Mutating a minibinder against a Solobacterium PRD domain-containing protein

The target is a PRD domain-containing protein from Solobacterium.

Target sequence: MIDKNSIIERLDILREANIISPTVRKKSELVVNRFLDISDDFDQEKMDVFCVHLAIALSRVEKGECESETDENIVAEIKKNGNYNEASKILNEIEDLFQMEIPEGEKILLLIHICNLLER

Starting binder: SEEVEKLAKLLIDTGDFIAVVELAIQTKSKELKKLAKKNLDKFKEKIKKLSPSMQKLFELALDKKMKKLDEN

Predicted structure:
């Protein structure tokens, strides 16, 4: 079972340091809540890692400061992962939820963390 | 800032190596850059504990982010 307080602490520190906006902090918590609705057996450490990376990525998307370059080696490797299709589907749902378009360079990195999280 | 250093310490203690490097890139902090480089071997050891497929992915991601960090 996930201790949500650990996630909230991280998001609050990011917010207090002005690394993420109040909007990104709220969106990040909503995404985490969606993951907790999917499963109650996710790994705590992987969720703690994911929430920070998610918040930082959403902050870059909000500011228009995203990396646009994709690493062909990473793309080739992630597509071989057995969780790639489920992770991609979840990420598309996040885009739809917030009516946002995440650049491919940011998507690929988020997919690594989501694939890791799905390895339970 | 004090909040960023608190977060960096927390991330290192929990082994969230990619986020430490991401923070160093985003904040352009020389202190976080030094901290990420100081702990690079620890980050690589954490990667070795992942599944084989995730090891390869995180190694590639770490290498990419470290190159980006050095371009600052």
């Amino acid at each position: 079972m996930i201790d949500k307080n650990s996630i909230i602490e991280r998001l609050d520190i990011l917010r207090e340091a002005n690394i993420i906006s109040p909007t990104v902090r709220k969106k990040s918590e909503l995404v985490v809540n969606r993951f907790l609705d999917i499963s109650d057996d996710f790994d705590q450490e992987k969720m703690d890692v994911f929430c920070v990376h998610l918040a930082i990525a959403l902050s870059r998307v909000e500011k228009g400061e995203c990396e646009s370059e994709t690493d062909e080696n990473i793309v080739a490797e992630i597509k071989k992962n057995g969780n790639y299709n489920e992770a991609s589907k979840i990420l598309n749902e996040i885009e739809d939820l917030f009516q946002m378009e995440i650049p491919e360079g940011e998507k690929i990195l988020l997919l690594i963390h989501i694939c890791n999280l799905l390895e339970r | 800032s004090e909040e960023v250093e608190k977060l960096a310490k927390l991330l290192i203690d929990t082994g969230d190596f990619i986020a430490v490097v991401e923070l160093a890139i985003q904040t352009k902090s020389k202190e976080l850059k030094k901290l990420a480089k100081k702990n690079l071997d620890k980050f690589k050891e954490k990667i070795k504990k992942l599944s084989p497929s995730m090891q390869k992915l995180f190694e590639l991601a770490l290498d990419k982010k470290m190159k980006k960090l050095d371009e600052n």

All structures and binding outcomes here come from prediction rather than measurement.

The first mutant is T14N + S53N. In the starting binder, our initial reference, T14 on helix 1 grazes target R10 and E45, and S53 on helix 4 hydrogen bonds to target E119. Relative to the reference, the pair is predicted to bind better. N14 hydrogen bonds to target R10, while N53 switches to hydrogen bonding with target E77 and N81. The longer amides may reach partners the short hydroxyls cannot. Both mutations go into the reference.

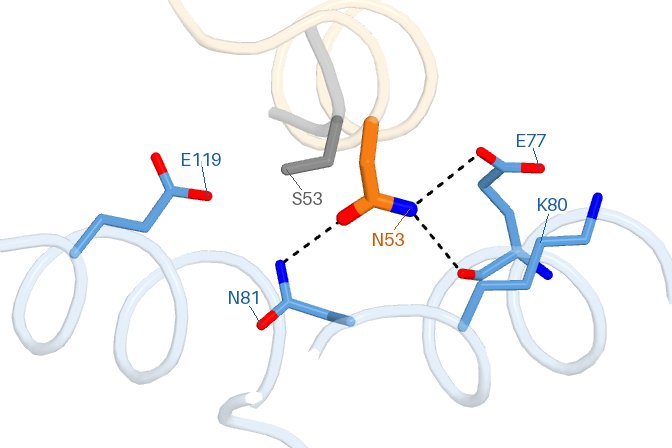
S53N beside target E77, K80, N81 and E119, with the old side chain gray, the new one orange and the target blue. Only one of the repeated predictions is pictured each time, with dashes for its possible hydrogen bonds; the text counts only contacts that most of the models share.

Next is L23M + K68Y. Binder L23 on helix 2 rests against target I19, and K68 on helix 4 forms a salt bridge with target E67. With these in place, the modelled binding is weaker. M23 keeps the same partner, but Y68 only brushes target E67. Giving up a charge pair for little new packing is a plausible cost.

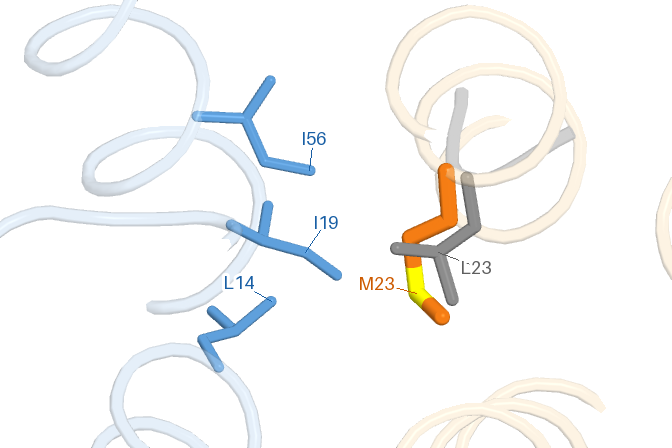
L23M with target L14, I19 and I56.

In E22P + K68I, that lysine changes along with helix 2's E22, which touches target I56 and pairs with target R60. If you make both mutations, predicted binding goes down. P22 still meets target I56 and I68 lies against target E67 and S68, but both salt bridges are gone. Proline also lacks the backbone NH a helix normally uses, so it may disturb helix 2.

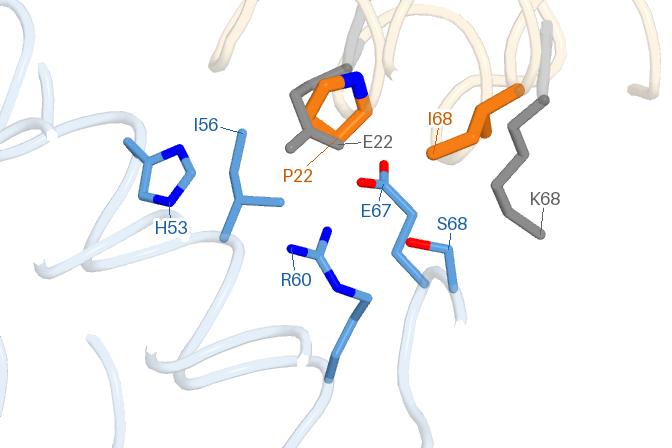
E22P + K68I with target H53, I56, R60, E67 and S68.

L7I + L10F alters helix 1, where L7 contacts target I13 and L14, and L10 contacts target E9 and R10. Against the target, this mutant is expected to perform worse than the reference. I7 adds target A17 and F10 lies on target R10 and I13, but binder D16 loses its hydrogen bond to target H53. The new shapes may seat the helix differently, at the expense of the following loop.

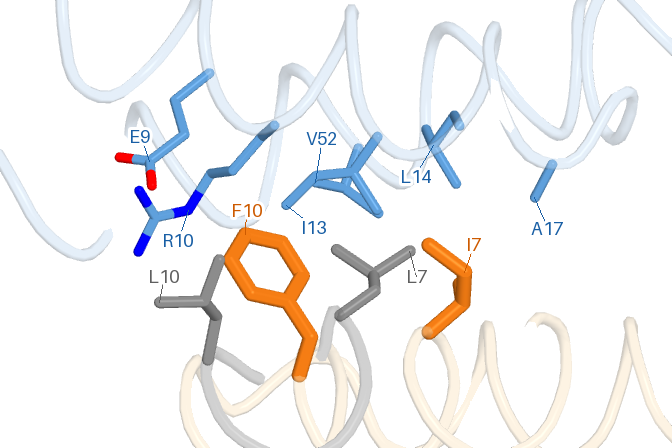
L7I + L10F with target E9, R10, I13, L14, A17 and V52.

V4N + S51D changes binder V4, at the fringe of target A17 and I19, and loop residue S51, which hydrogen bonds to target E119. The computed binding outlook is negative. N4 stays peripheral. D51 gains a salt bridge to the target's K46 but sits close to target E119, and repulsion between the two acids may outweigh that gain.

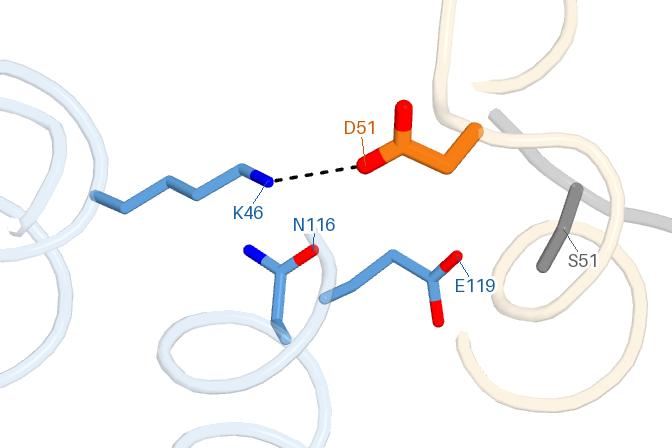
S51D with target K46, N116 and E119.

A19L + S51A changes the same serine plus helix 2's A19, which sits against target H53. Relative to the reference, predicted binding is far worse. L19 reaches target V52 as well as H53, and A51 touches target E119 without being able to hydrogen bond through its side chain. Leucine may crowd a tight spot, though the missing hydroxyl could also matter.

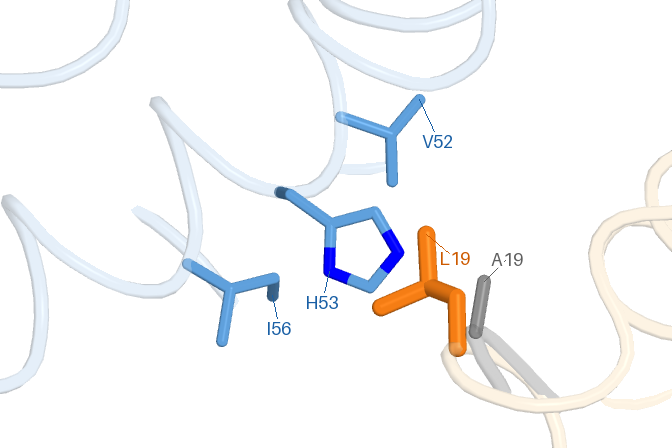
A19L with target V52, H53 and I56.

Both mutations in L57H + K65I are on helix 4. Binder L57 nestles against target E77, I78 and I112, while K65 lies near the like-charged target R60. With these in place, the binder is predicted to bind much more weakly. The pose shifts, leaving H57 on target I74 and I65 without a steady partner. Any relief from repulsion seems too small to pay for a polar ring in a greasy site.

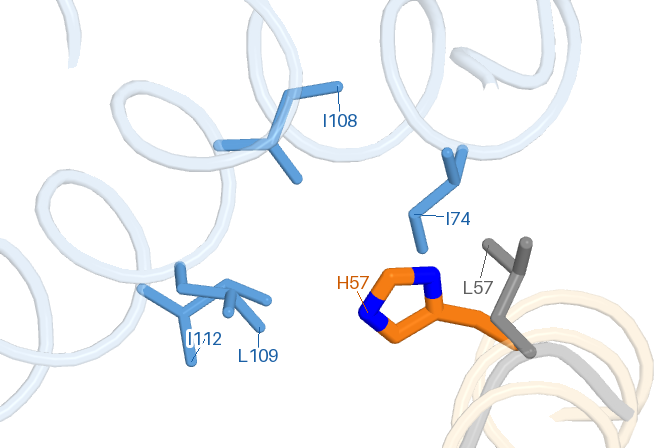
L57H with target I74, I108, L109 and I112, the old binder overlaid on the new pose.

M54G + L57K replaces that leucine together with binder M54, which covers target I112, C115 and N116. If you make this pair, modelled binding drops sharply. The binder moves again, with G54 only skimming target D71 and K57 skimming target E69. Removing one hydrophobic side chain and putting a charge on its neighbor probably undoes the anchoring of helix 4.

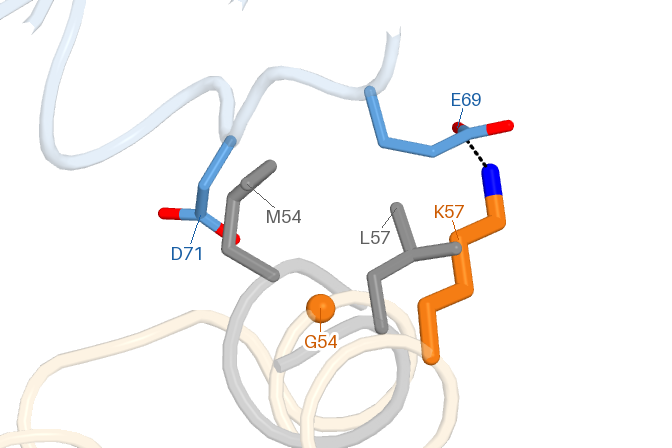
M54G + L57K with target E69 and D71, the old binder overlaid on the new pose.

K6R + L7I returns to helix 1, where K6 touches target I13 and L7 touches target I13 and L14. This mutant is predicted to perform about on par with the reference, which stays unchanged. R6 adds a salt bridge to target E16, and I7 adds target R10. Surface salt bridges compete with water and often earn little. Isoleucine looks tolerable here, casting suspicion on L10F earlier, although R6 could be masking a cost.

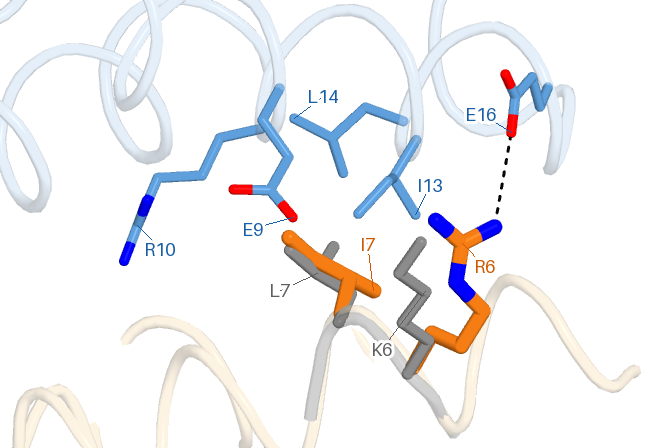
K6R + L7I with target E9, R10, I13, L14 and E16.

In A19G + L60Y, the outgoing residues are A19, against target H53, and helix 4's L60, against target N73 and I74. The predicted binding outlook is positive. G19 hardly meets target H53, while Y60 spreads across target D71, I74 and L109. The ring may cover this partly hydrophobic surface better, and glycine may give helix 2 room. Although binder S51 and M54 lose some contacts, this becomes the reference.

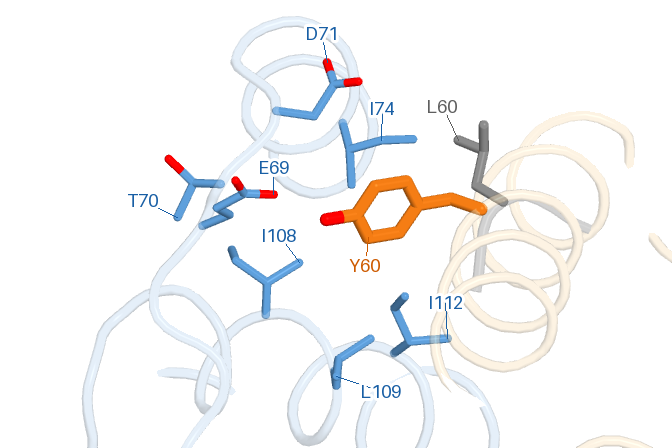
L60Y with target E69, T70, D71, I74, I108, L109 and I112.

L11I + N53D changes helix 1's L11, which leans on target V52, and N53, with its hydrogen bonds to target E77 and N81. Relative to the reference, the mutant is predicted to bind better. Yet I11 only grazes target V52, and D53 only grazes target N81 and E119, so their own contacts don't explain it. Elsewhere, binder E3 settles on target E16 and A17, and S51 regains its hydrogen bond to target E119, perhaps reflecting a better overall fit. Both mutations are carried forward.

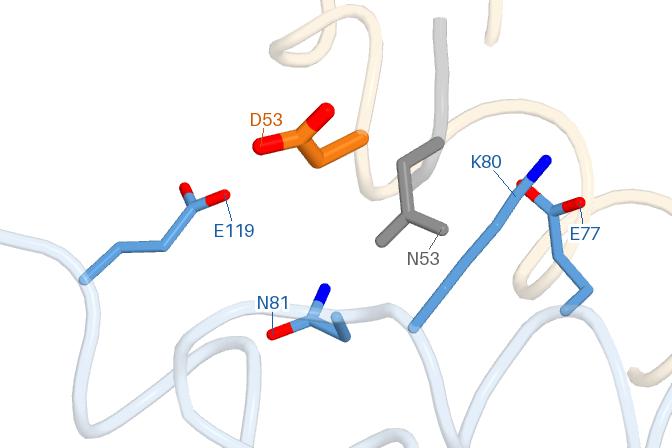
N53D with target E77, K80, N81 and E119.

Next comes N14H + E22D. Binder N14 hydrogen bonds to target R10 and touches V49, while binder E22 meets target I56 and R60. With these in place, computed binding is far weaker. H14 keeps the hydrogen bond but trades target V49 for E45. D22 keeps both partners and adds a hydrogen bond to target H53. The contacts offer little explanation, though binder E3 and L10 lose packing, hinting that helix 1 sits less well.

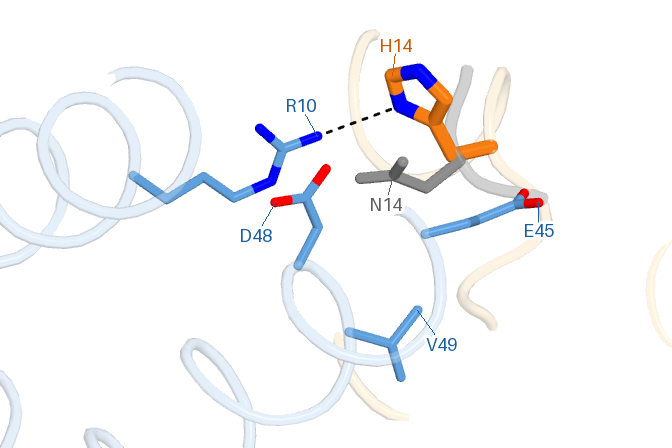
N14H with target R10, E45, D48 and V49.

D16Y + L23M takes out loop residue D16, which lies on target V49 and hydrogen bonds to target H53, and L23, now only just touching target I19. If you make these mutations, predicted binding falls steeply. The complex cannot be placed with confidence, so there are no new contacts to read. A bulky ring may not fit where aspartate did, but L23M was also in an earlier weaker mutant and could contribute.

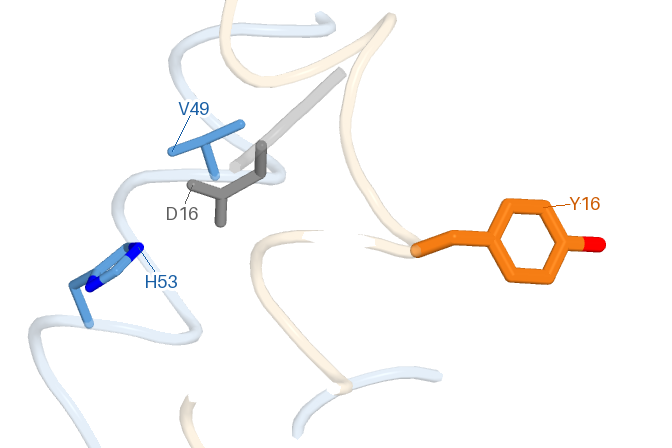
D16Y with target V49 and H53, the mutant overlaid on the earlier design's pose.

D16I + G19M changes that aspartate and G19, which is in faint contact with target H53. Against the target, the mutant is expected to perform far worse than the reference. I16 touches target R10 and V49 but has no hydrogen bond to H53, and M19 pushes toward target V52. As with A19L, a larger residue at binder position 19 accompanies a large loss, suggesting that space is limited.

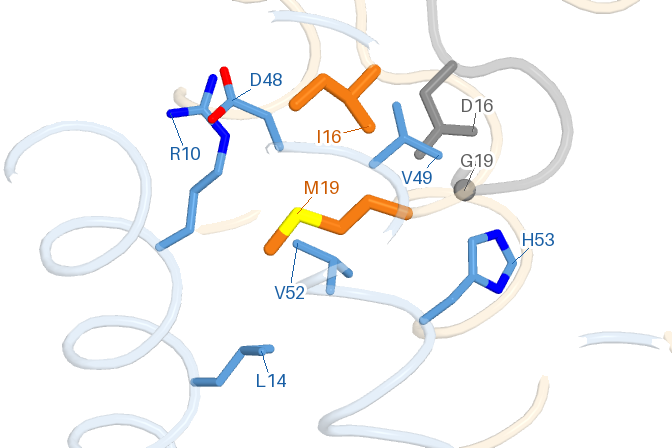
D16I + G19M with target R10, L14, D48, V49, V52 and H53.

E3W + K65Y puts aromatics in place of binder E3, on target E16 and A17, and binder K65, near target R60. The modelled binding outlook is strongly negative. W3 adds target I13, and Y65 takes up target L109 while binder Y60 loses it. The tyrosines may compete for one surface, though that alone hardly explains so large a drop.

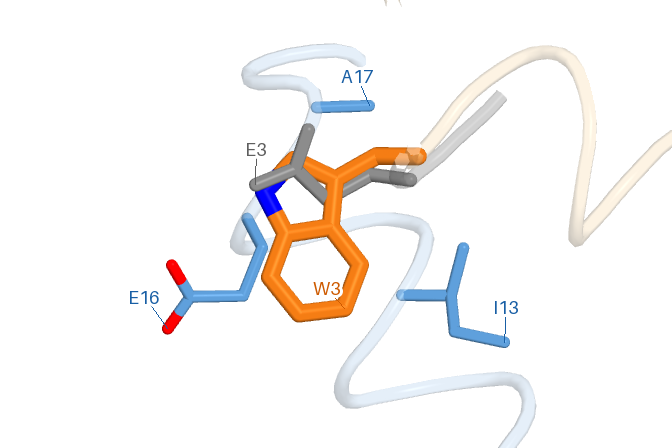
E3W with target I13, E16 and A17.

S51Y + L57H replaces the serine bonded to target E119 and the leucine on target E77, I78 and I112. Relative to the reference, predicted binding is much worse. Y51 moves onto target N116. H57 keeps leucine's partners and hydrogen bonds to the backbone of target I78, but binder F58 loses target H113. Histidine probably suits this hydrophobic site poorly even when it fits, and the serine's hydrogen bond is gone too.

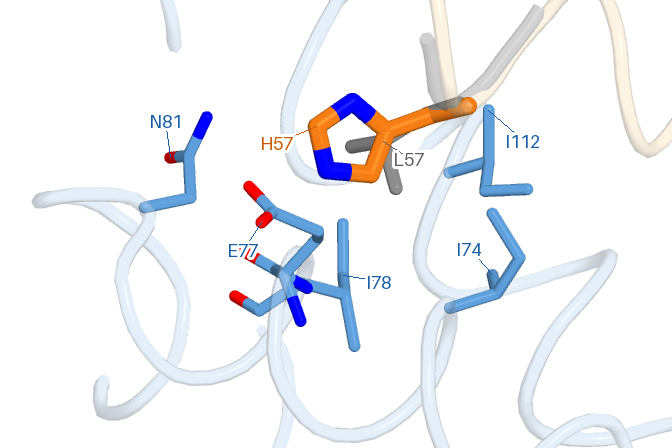
L57H with target I74, E77, I78, N81 and I112.

With E3L + N14Q, the residues replaced are E3, on target E16 and A17, and N14, on target R10 and V49. The resulting binder is predicted to bind far more weakly. L3 keeps the same neighbors, while Q14 hydrogen bonds to target R10 and D48 and, like histidine before it, leaves V49 for E45. Asparagine's length may matter, or losing E3 may, but the contacts don't settle it.

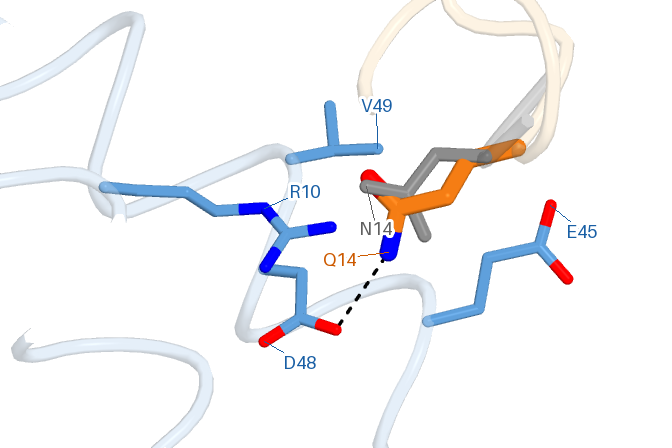
N14Q with target R10, E45, D48 and V49.

F58D + Y60R changes helix 4's F58, which lies across target I112, H113 and N116, and Y60, on target D71, I74 and L109. If you make both, computed binding plunges. D58 scarcely reaches target I112, R60 of the binder touches target N73 and I74, and binder M54 loses some packing. Swapping both rings for charges likely strips the cover from the target's hydrophobic patch.

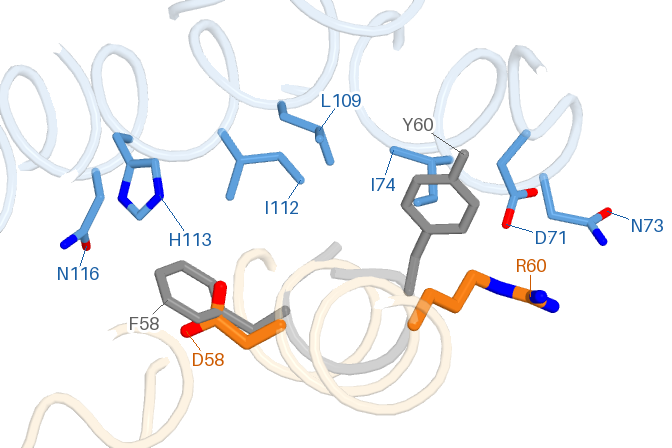
F58D + Y60R with target D71, N73, I74, L109, I112, H113 and N116.

The best design overall is the reference reached with L11I + N53D. Counted from the start it carries L11I + T14N + A19G + S53D + L60Y, and it is predicted to bind far better, with a confidently modelled interface.

Final binder: SEEVEKLAKLIIDNGDFIGVVELAIQTKSKELKKLAKKNLDKFKEKIKKLSPDMQKLFEYALDKKMKKLDEN

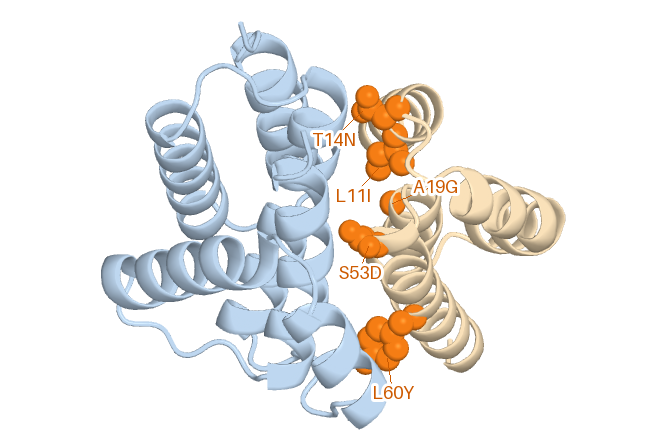
The final complex, with the target pale blue, the binder pale orange and side chains that differ from the start as orange spheres.

Since mutations always came in pairs, the preferences at single positions are inferences. Above all, the predictions favor a hydrophobic face on binder helix 4, with M54, L57 and F58 around target I112 and an aromatic Y60 over target I74 and L109. In the middle of the interface they favor compact residues: N14 by target R10 and V49, D16 hydrogen bonding to target H53, and glycine or alanine at binder position 19. They also favor keeping binder E22 paired with target R60, S51 bonded to target E119, and aliphatic side chains at binder positions 7 and 10 along the target's E9 to L14 stretch, with E3 left in place.

The predictions argue against polar or charged replacements on helix 4's hydrophobic face, bulk at binder positions 16 and 19, and proline in helix 2. Extra contacts alone are a poor guide, since several mutants gain them while losing predicted affinity.